Substitutions in a minibinder against a DUF2314 domain-containing protein

The target was a DUF2314 domain-containing protein from Pseudomonadota.

Target sequence: MSLAELKTDGWELEDGEARHAEAPTTFEIPPAVERNSLQPGQIVKLMFRIALSDANGEESEHTERMWVIVGGRVGTFYVGTLDNDAGCTNEFKAGLKVVFAPRHVIQIWRES

Starting binder sequence: QRRFRLRPINVSDVRGIYLDPDGSLVVAYPNESGRLQEIAFPRDSASFERILAEAGIEYDAERDRLYQFLNGEWQLVPRAQ

The predicted pose of the binder on its target:
């Protein structure tokens, strides 16, 4: 069970704890206790870095912040299911299996 | 290196626009479940300027702020939260 790698998979998750550490007052993430105790059916936002090319072969990367439905835990990781079609490409669809760690979680969905 | 085929975002689908603290332009739009997802565009990307132009929003680089012309005056674009 391993995280997606940008080179081989075309996408990877960005580290939300690292992003928070760089800007602690302006980029907030859920407390570590909440990120470490996710239950199946909870919905979390992760940061997806996606490698792209256009029709002319020009390369780019976009970060999409997308929702993932938590499925379960395997070792030190969670496995979930993407609940978004990406906006930057038609090839990145809801239903994708997503392996992630607590450090990747930038938001937990709350019903109001 | 695996790469996906780029699809430019349609500004008509956007439900919110704001700046991240690092200066990236963030656009928000709903997924099929109605939850807002977001795309971040770096300040130096072509999409940064295109999306602002299509949305009629001006970027003030000195203040790091977005402004929109409404009702005969420039107004600060509020943060989407």
């Amino acid at each position: 069970m391993s995280l997606a790698e940008l080179k081989t998979d075309g996408w990877e998750l960005e580290d939300g704890e690292a992003r928070h550490a760089e800007a602690p007052t302006t980029f907030e993430i859920p407390p570590a206790v909440e990120r470490n105790s996710l239950q199946p059916g909870q919905i979390v936002k992760l940061m997806f870095r996606i490698a792209l090319s256009d029709a002319n072969g020009e390369e780019s990367e976009h970060t999409e912040r997308m929702w993932v439905i938590v499925g379960g835990r395997v070792g030190t990781f969670y496995v979930g299911t993407l609940d978004n079609d990406a906006g930057c490409t038609n090839e990145f669809k809801a239903g994708l299996k997503v392996v992630f760690a607590p450090r990747h979680v930038i938001q937990i969905w709350r019903e109001s | 290196q695996r790469r996906f085929r780029l699809r430019p975002i349609n500004v008509s689908d956007v439900r919110g626009i704001y700046l991240d603290p690092d200066g990236s332009l963030v656009v928000a739009y709903p997924n099929e479940s109605g939850r807002l997802q977001e795309i971040a565009f770096p300040r130096d990307s072509a999409s940064f300027e295109r999306i602002l132009a299509e949305a009629g929003i001006e970027y003030d680089a000195e203040r790091d702020r977005l402004y929109q012309f409404l009702n005969g005056e420039w107004q600060l674009v509020p943060r989407a939260q």

Nothing here was measured experimentally; all structures and binding effects were computational predictions.

Changing Q to E at position 1 and R to Q at position 7 yielded a binder predicted to grip the target about as firmly as the starting design. These loop residues lost hydrogen bonds to the target backbone, at L6 and G87 respectively. Binder Q7 still bonded to target C88 and N90, which may have been enough. The starting design remained the current lead.

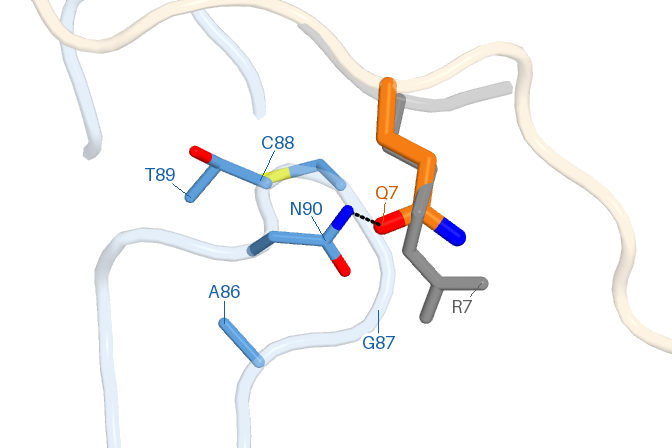
R to Q at position 7 near target G87, C88 and N90, with the old side chain gray, the new one orange and target residues blue. Throughout, dashed lines are the polar contacts of just the one model drawn; a bond that most other predictions lack is treated as absent in the text.

Between the current lead and a variant with F to K at position 4 and I to N at position 39, the better predicted binder was the lead. Binder F4 had nestled among target G10, W11, I50, T89, E91 and F92. Lysine kept the backbone bonds but lost touch with G10, W11 and I50, while binder N39, on the third strand, lost target G87. Both substitutions replaced hydrophobic surface with polar groups, a likely cost.

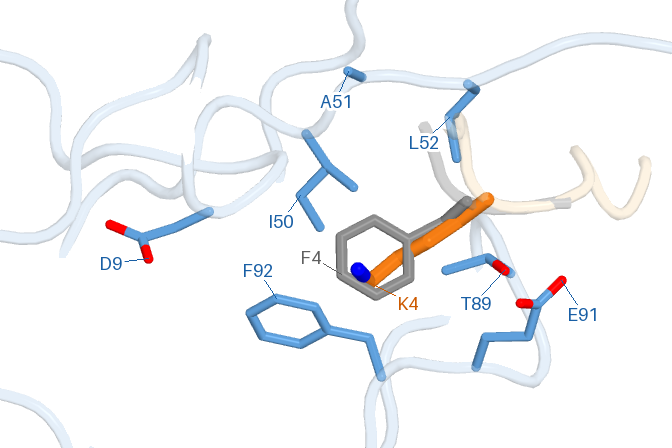
F to K at position 4, near target I50, T89, E91 and F92.

According to the structural model, Q to M at position 1 with L to Y at position 6 increased binding. Binder M1 traded a hydrogen bond for close contact with target L6. Binder Y6 kept the leucine's contacts with target L52 and D54 and also reached H62 and C88. The larger ring plausibly covered more surface, although neither substitution was tested alone. This variant became the current lead.

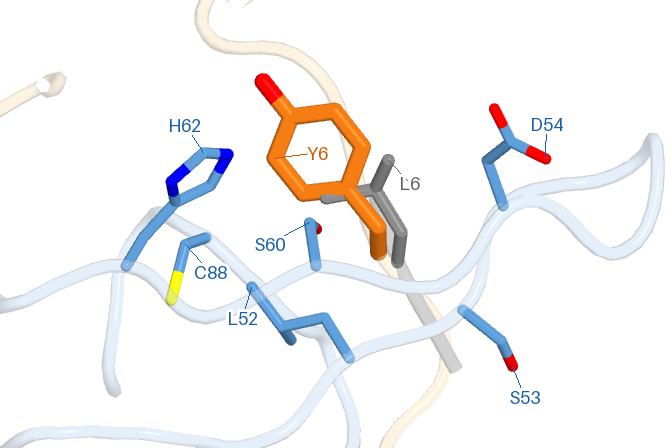
L to Y at position 6, near target L52, D54, H62 and C88.

The variant with R to P at position 2, E to N at position 32 and Y to N at position 67 was predicted to bind far less tightly than the current lead. In the binder's loops, P2 added contacts with target T8 and G10, and N32 only grazed the target. Position 67, on the fifth strand, had no lasting target contact with either side chain. Binder S33 lost its hydrogen bond to target N84, but the contacts hardly explained so large a drop.

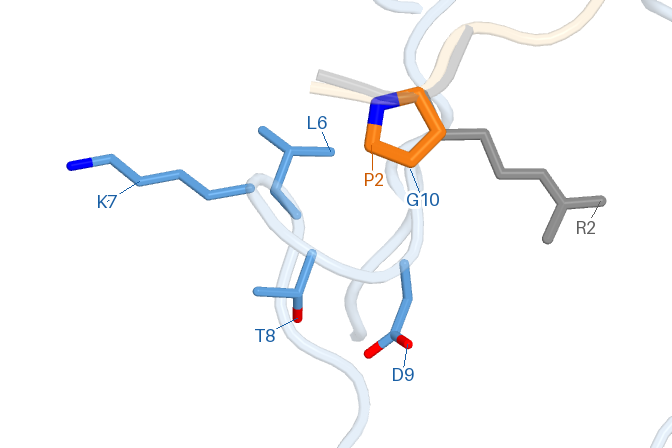
R to P at position 2, beside target T8, D9 and G10.

Substituting D to E at position 20 and E to N at position 32 gave a binder expected to hold the target less firmly than the current lead. On the first strand, binder E20 preserved the salt bridges to target R19 and R65. Binder N32 made no lasting contact, and its neighbor S33 again lost the bond to target N84.

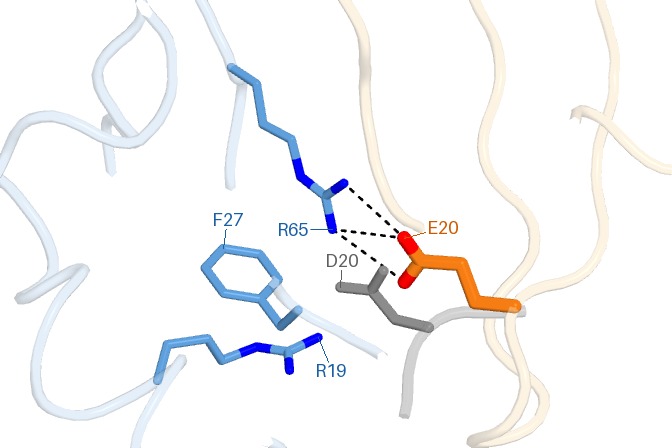
D to E at position 20, near target R19 and R65.

Of the current lead and a variant with R to P at position 2 and E to N at position 32, the lead was the stronger predicted binder. The contacts resembled those of the earlier variant that also carried binder N67, but the loss was smaller. Removing Y67 had therefore apparently done extra harm, perhaps by unsettling the binder's own fold.

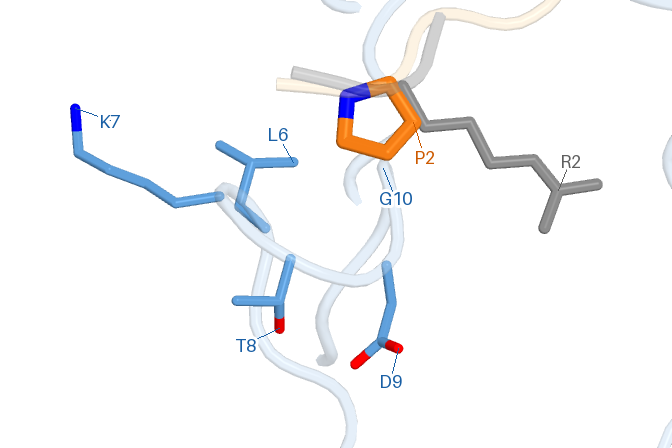
R to P at position 2, alongside target residues L6 through G10.

In the model, combining R to P at position 2, D to E at position 20 and E to N at position 32 weakened binding relative to the current lead. Binder E20 again kept its salt bridges, and S33 again lost target N84. Binder N32 was common to these four weaker variants, making it the likeliest cause, though it was never isolated.

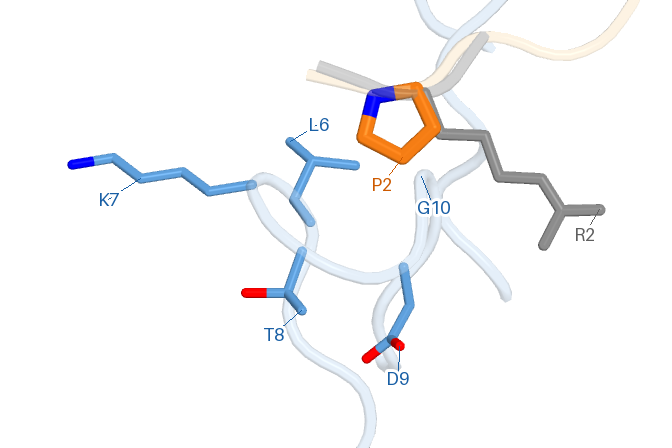
R to P at position 2, near target K7, T8 and D9.

A variant with Y to F at position 29, N to G at position 31 and F to Y at position 41 was computed to bind more tightly than the current lead. On the second strand, binder F29 stayed against target G87 but lost hydrogen bonds to E64 and G87, and binder G31 gave up target N84. Binder Y41, like the phenylalanine, rested against target H62. Binder Q37 gained a hydrogen bond to N84 and S33 lost one, so the S33 bond was evidently dispensable. The contacts did not readily explain the gain, though buried hydrogen bonds often barely repay the cost of shedding water. This variant became the current lead.

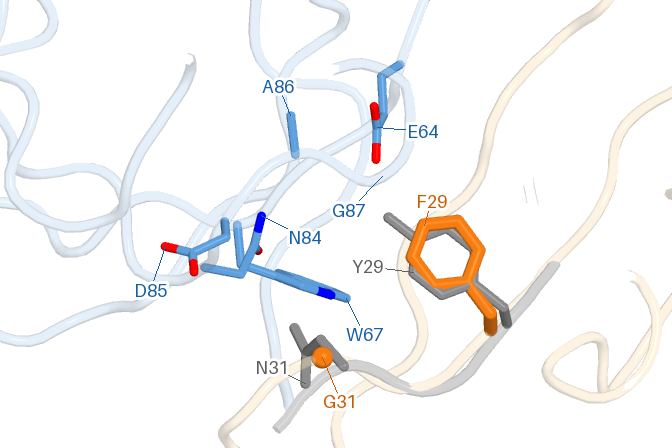
Y to F at position 29 and N to G at position 31, near target E64, N84 and G87.

Introducing V to F at position 26, E to R at position 38 and Q to R at position 81 produced a binder predicted to grip far less firmly than the current lead. The model could not place it reliably on the target. Binder V26 and Q81 had been peripheral, whereas E38, on the third strand, had formed salt bridges with target K45 and R65. An arginine there would probably be repelled by both.

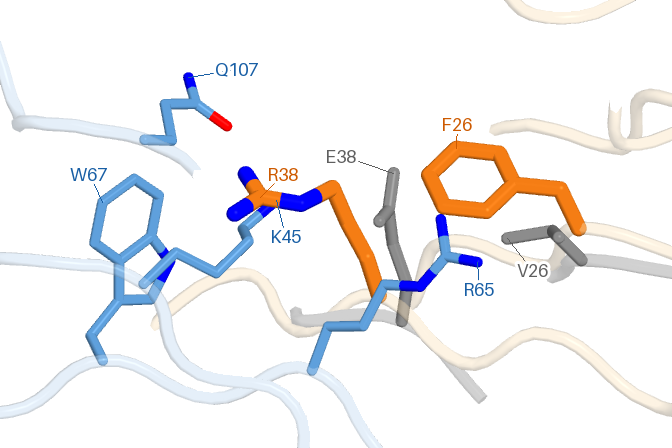
E to R at position 38 and V to F at position 26, laid onto the earlier design's pose near target K45 and R65.

When the current lead was set against a variant with M to W at position 1, R to D at position 3 and R to L at position 35, the lead was by far the better predicted binder. Binder R3 had formed a salt bridge with target E59 and hydrogen bonds to the L52 and S60 backbone; aspartate lost these and put negative charge beside E59. Binder L35 still touched target W67 and W109 but lost I43 and the salt bridge to D83, while binder W1 lost target L6. The broken charge pairs probably mattered most.

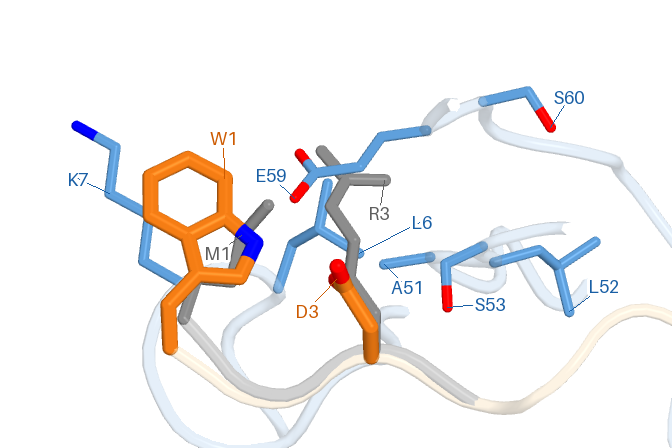
R to D at position 3 and M to W at position 1, near target L6, K7 and E59.

The model indicated that R to P at position 2, F to H at position 29 and Q to E at position 37 together reduced binding sharply. Binder Q37 had hydrogen-bonded to target E64, N84 and the D85 backbone. Glutamate, lacking the amide's hydrogen donor, lost these bonds and brought like charge close to E64. Binder H29 also drew back from target G87, so the blame could have been shared.

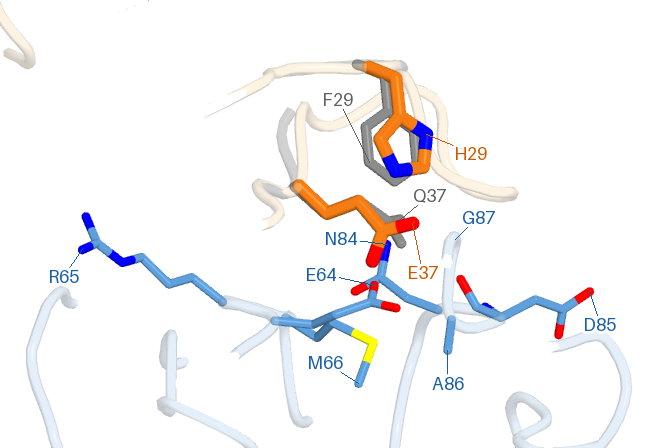
Q to E at position 37 and F to H at position 29, near target E64, N84, D85 and G87.

The variant carrying M to F at position 1, R to Q at position 2 and F to Y at position 4 was expected to bind about as tightly as the current lead, which was retained. Binder Y4 kept all the phenylalanine's contacts except target W11, suggesting that this site accepted another aromatic ring. Binder F1 lost target L6 but reached T8, G10 and A51, and position 2 had little contact to lose.

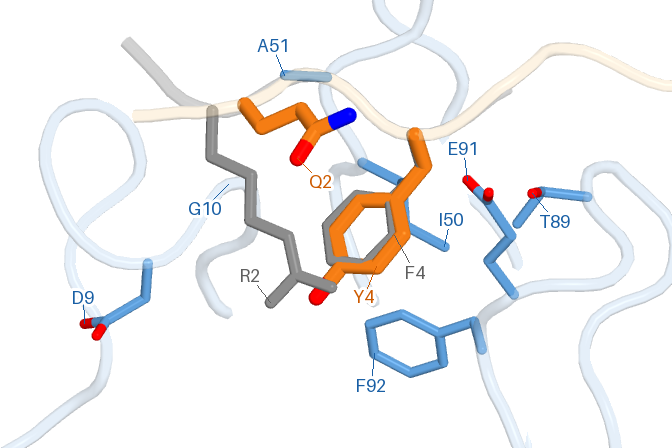
F to Y at position 4 and R to Q at position 2, near target G10, I50 and F92.

Replacing R with P at position 2 and P with A at position 21 yielded a binder with roughly the same predicted grip, so the current lead stayed. Binder P2 again touched target T8, D9 and G10, while the loop residue A21 only brushed target A23 and T26. Unless these effects cancelled, P2 was tolerated, which pointed to its companion substitutions as the source of the earlier losses.

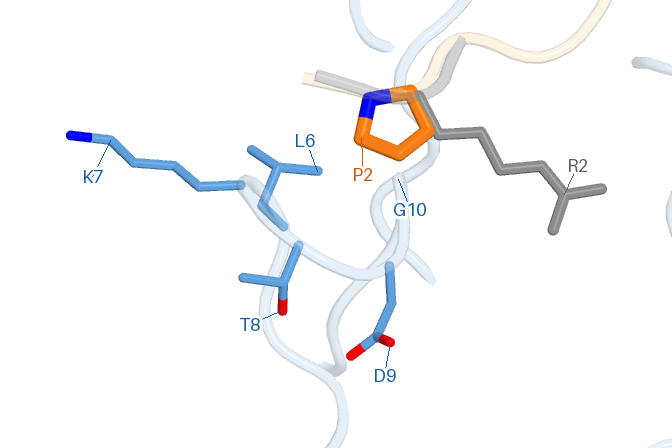
R to P at position 2, next to target T8, D9 and G10.

Between the current lead and a variant with D to A at position 22 and Q to Y at position 37, the prediction strongly favored the lead. Binder A22, in a loop, lost the salt bridge to target R19. Binder Y37 reached target M66 and G87 but gave up hydrogen bonds to E64 and N84. Nearby, binder F29 and I39 lost target G87 and C88 respectively, suggesting that the ring crowded its neighbors.

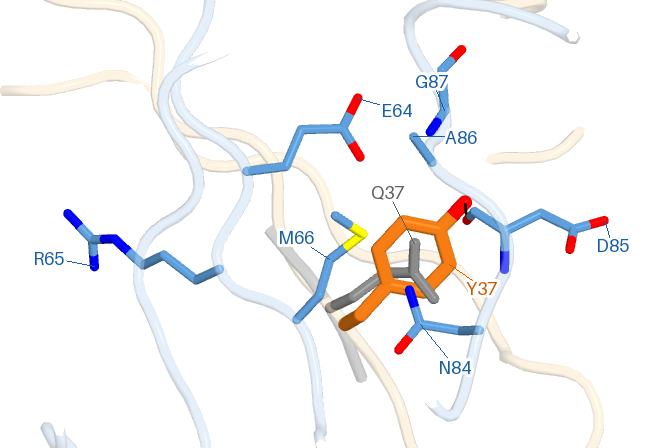
Q to Y at position 37, near target E64, M66, N84 and G87.

According to the model, R to W at position 7, I to Y at position 39 and Y to H at position 41 greatly decreased binding. Binder W7 lost the hydrogen bonds to target G87 and C88; the earlier, tolerated glutamine had kept the one to C88. Binder Y39 gained a hydrogen bond to target H62 but lost G87, and binder H41 no longer reached H62. Binder M1 also shifted along the target, hinting that the added bulk had displaced the N-terminal segment.

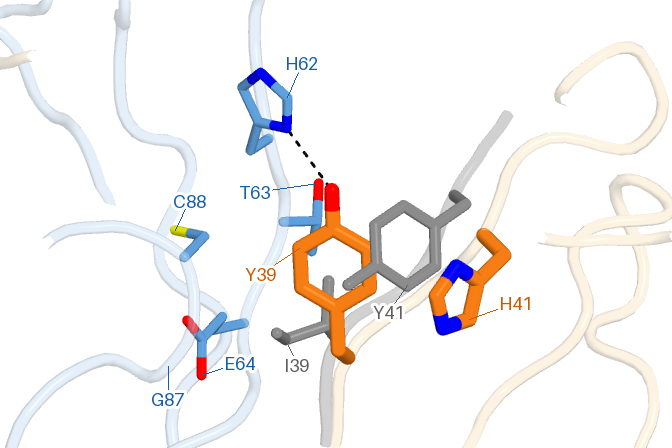
I to Y at position 39 and Y to H at position 41, near target H62, E64, G87 and C88.

The variant with E to S at position 38 and A to V at position 80 was predicted to bind less tightly than the current lead. Binder S38 kept the backbone bond to target R65 but lost the salt bridges to K45 and R65, and binder Q37 lost its bond to target E64. Since position 80 hardly met the target, the missing acid was the probable cause, consistent with the larger drop in the variant that reversed this charge.

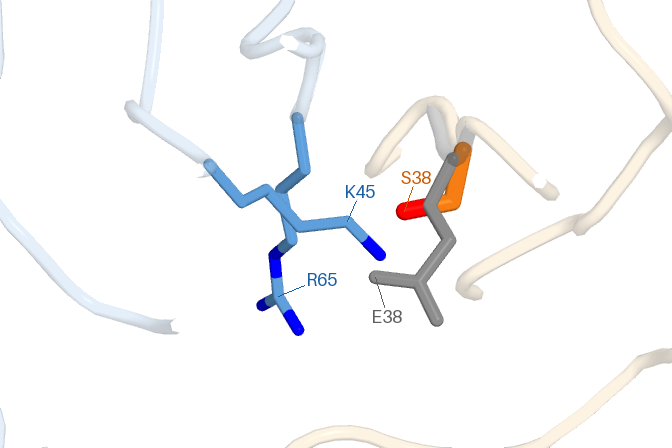
E to S at position 38, near target K45 and R65.

The best design overall carried Q to M at position 1, L to Y at position 6, Y to F at position 29, N to G at position 31 and F to Y at position 41. Its interface was modelled with confidence, and it was predicted to bind far better than the starting design.

Final binder sequence: MRRFRYRPINVSDVRGIYLDPDGSLVVAFPGESGRLQEIAYPRDSASFERILAEAGIEYDAERDRLYQFLNGEWQLVPRAQ

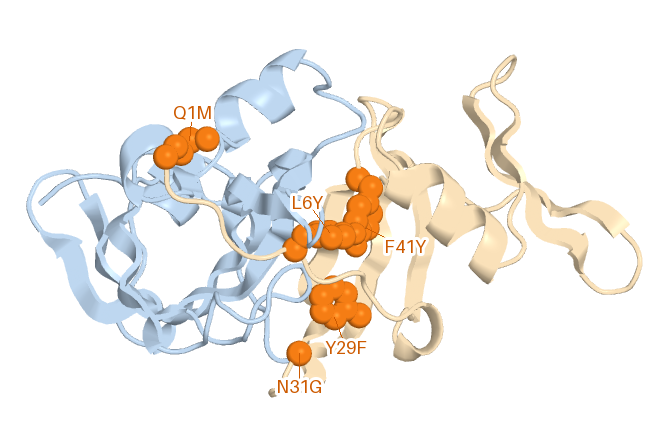
The whole final complex, with the target pale blue, the binder pale orange and side chains that differ from the start as orange spheres.

The predictions favored a binder anchored by two stretches, positions 3 to 7 and 35 to 41, each hydrogen-bonded to the target backbone. Because substitutions came in groups, the individual preferences were inferences. The first stretch suited arginine at position 3 for target E59, an aromatic ring at 4 near I50 and F92, tyrosine at 6 near L52 and H62, and a flexible polar residue at 7. The second suited arginine at 35 for target D83, glutamine at 37 for E64 and N84, glutamate at 38 for K45 and R65, isoleucine at 39, and tyrosine or phenylalanine at 41. Acids at binder positions 20 and 22 matched target R19, and phenylalanine at 29 covered target G87, while positions 1 and 2 appeared permissive.

The predictions disfavored variants with like charges facing the target at positions 3, 37 or 38, lysine at 4, or bulky rings at 7, 37 or 39. They also argued for keeping binder E32 and Y67, a reminder that residues with little or no target contact can still matter.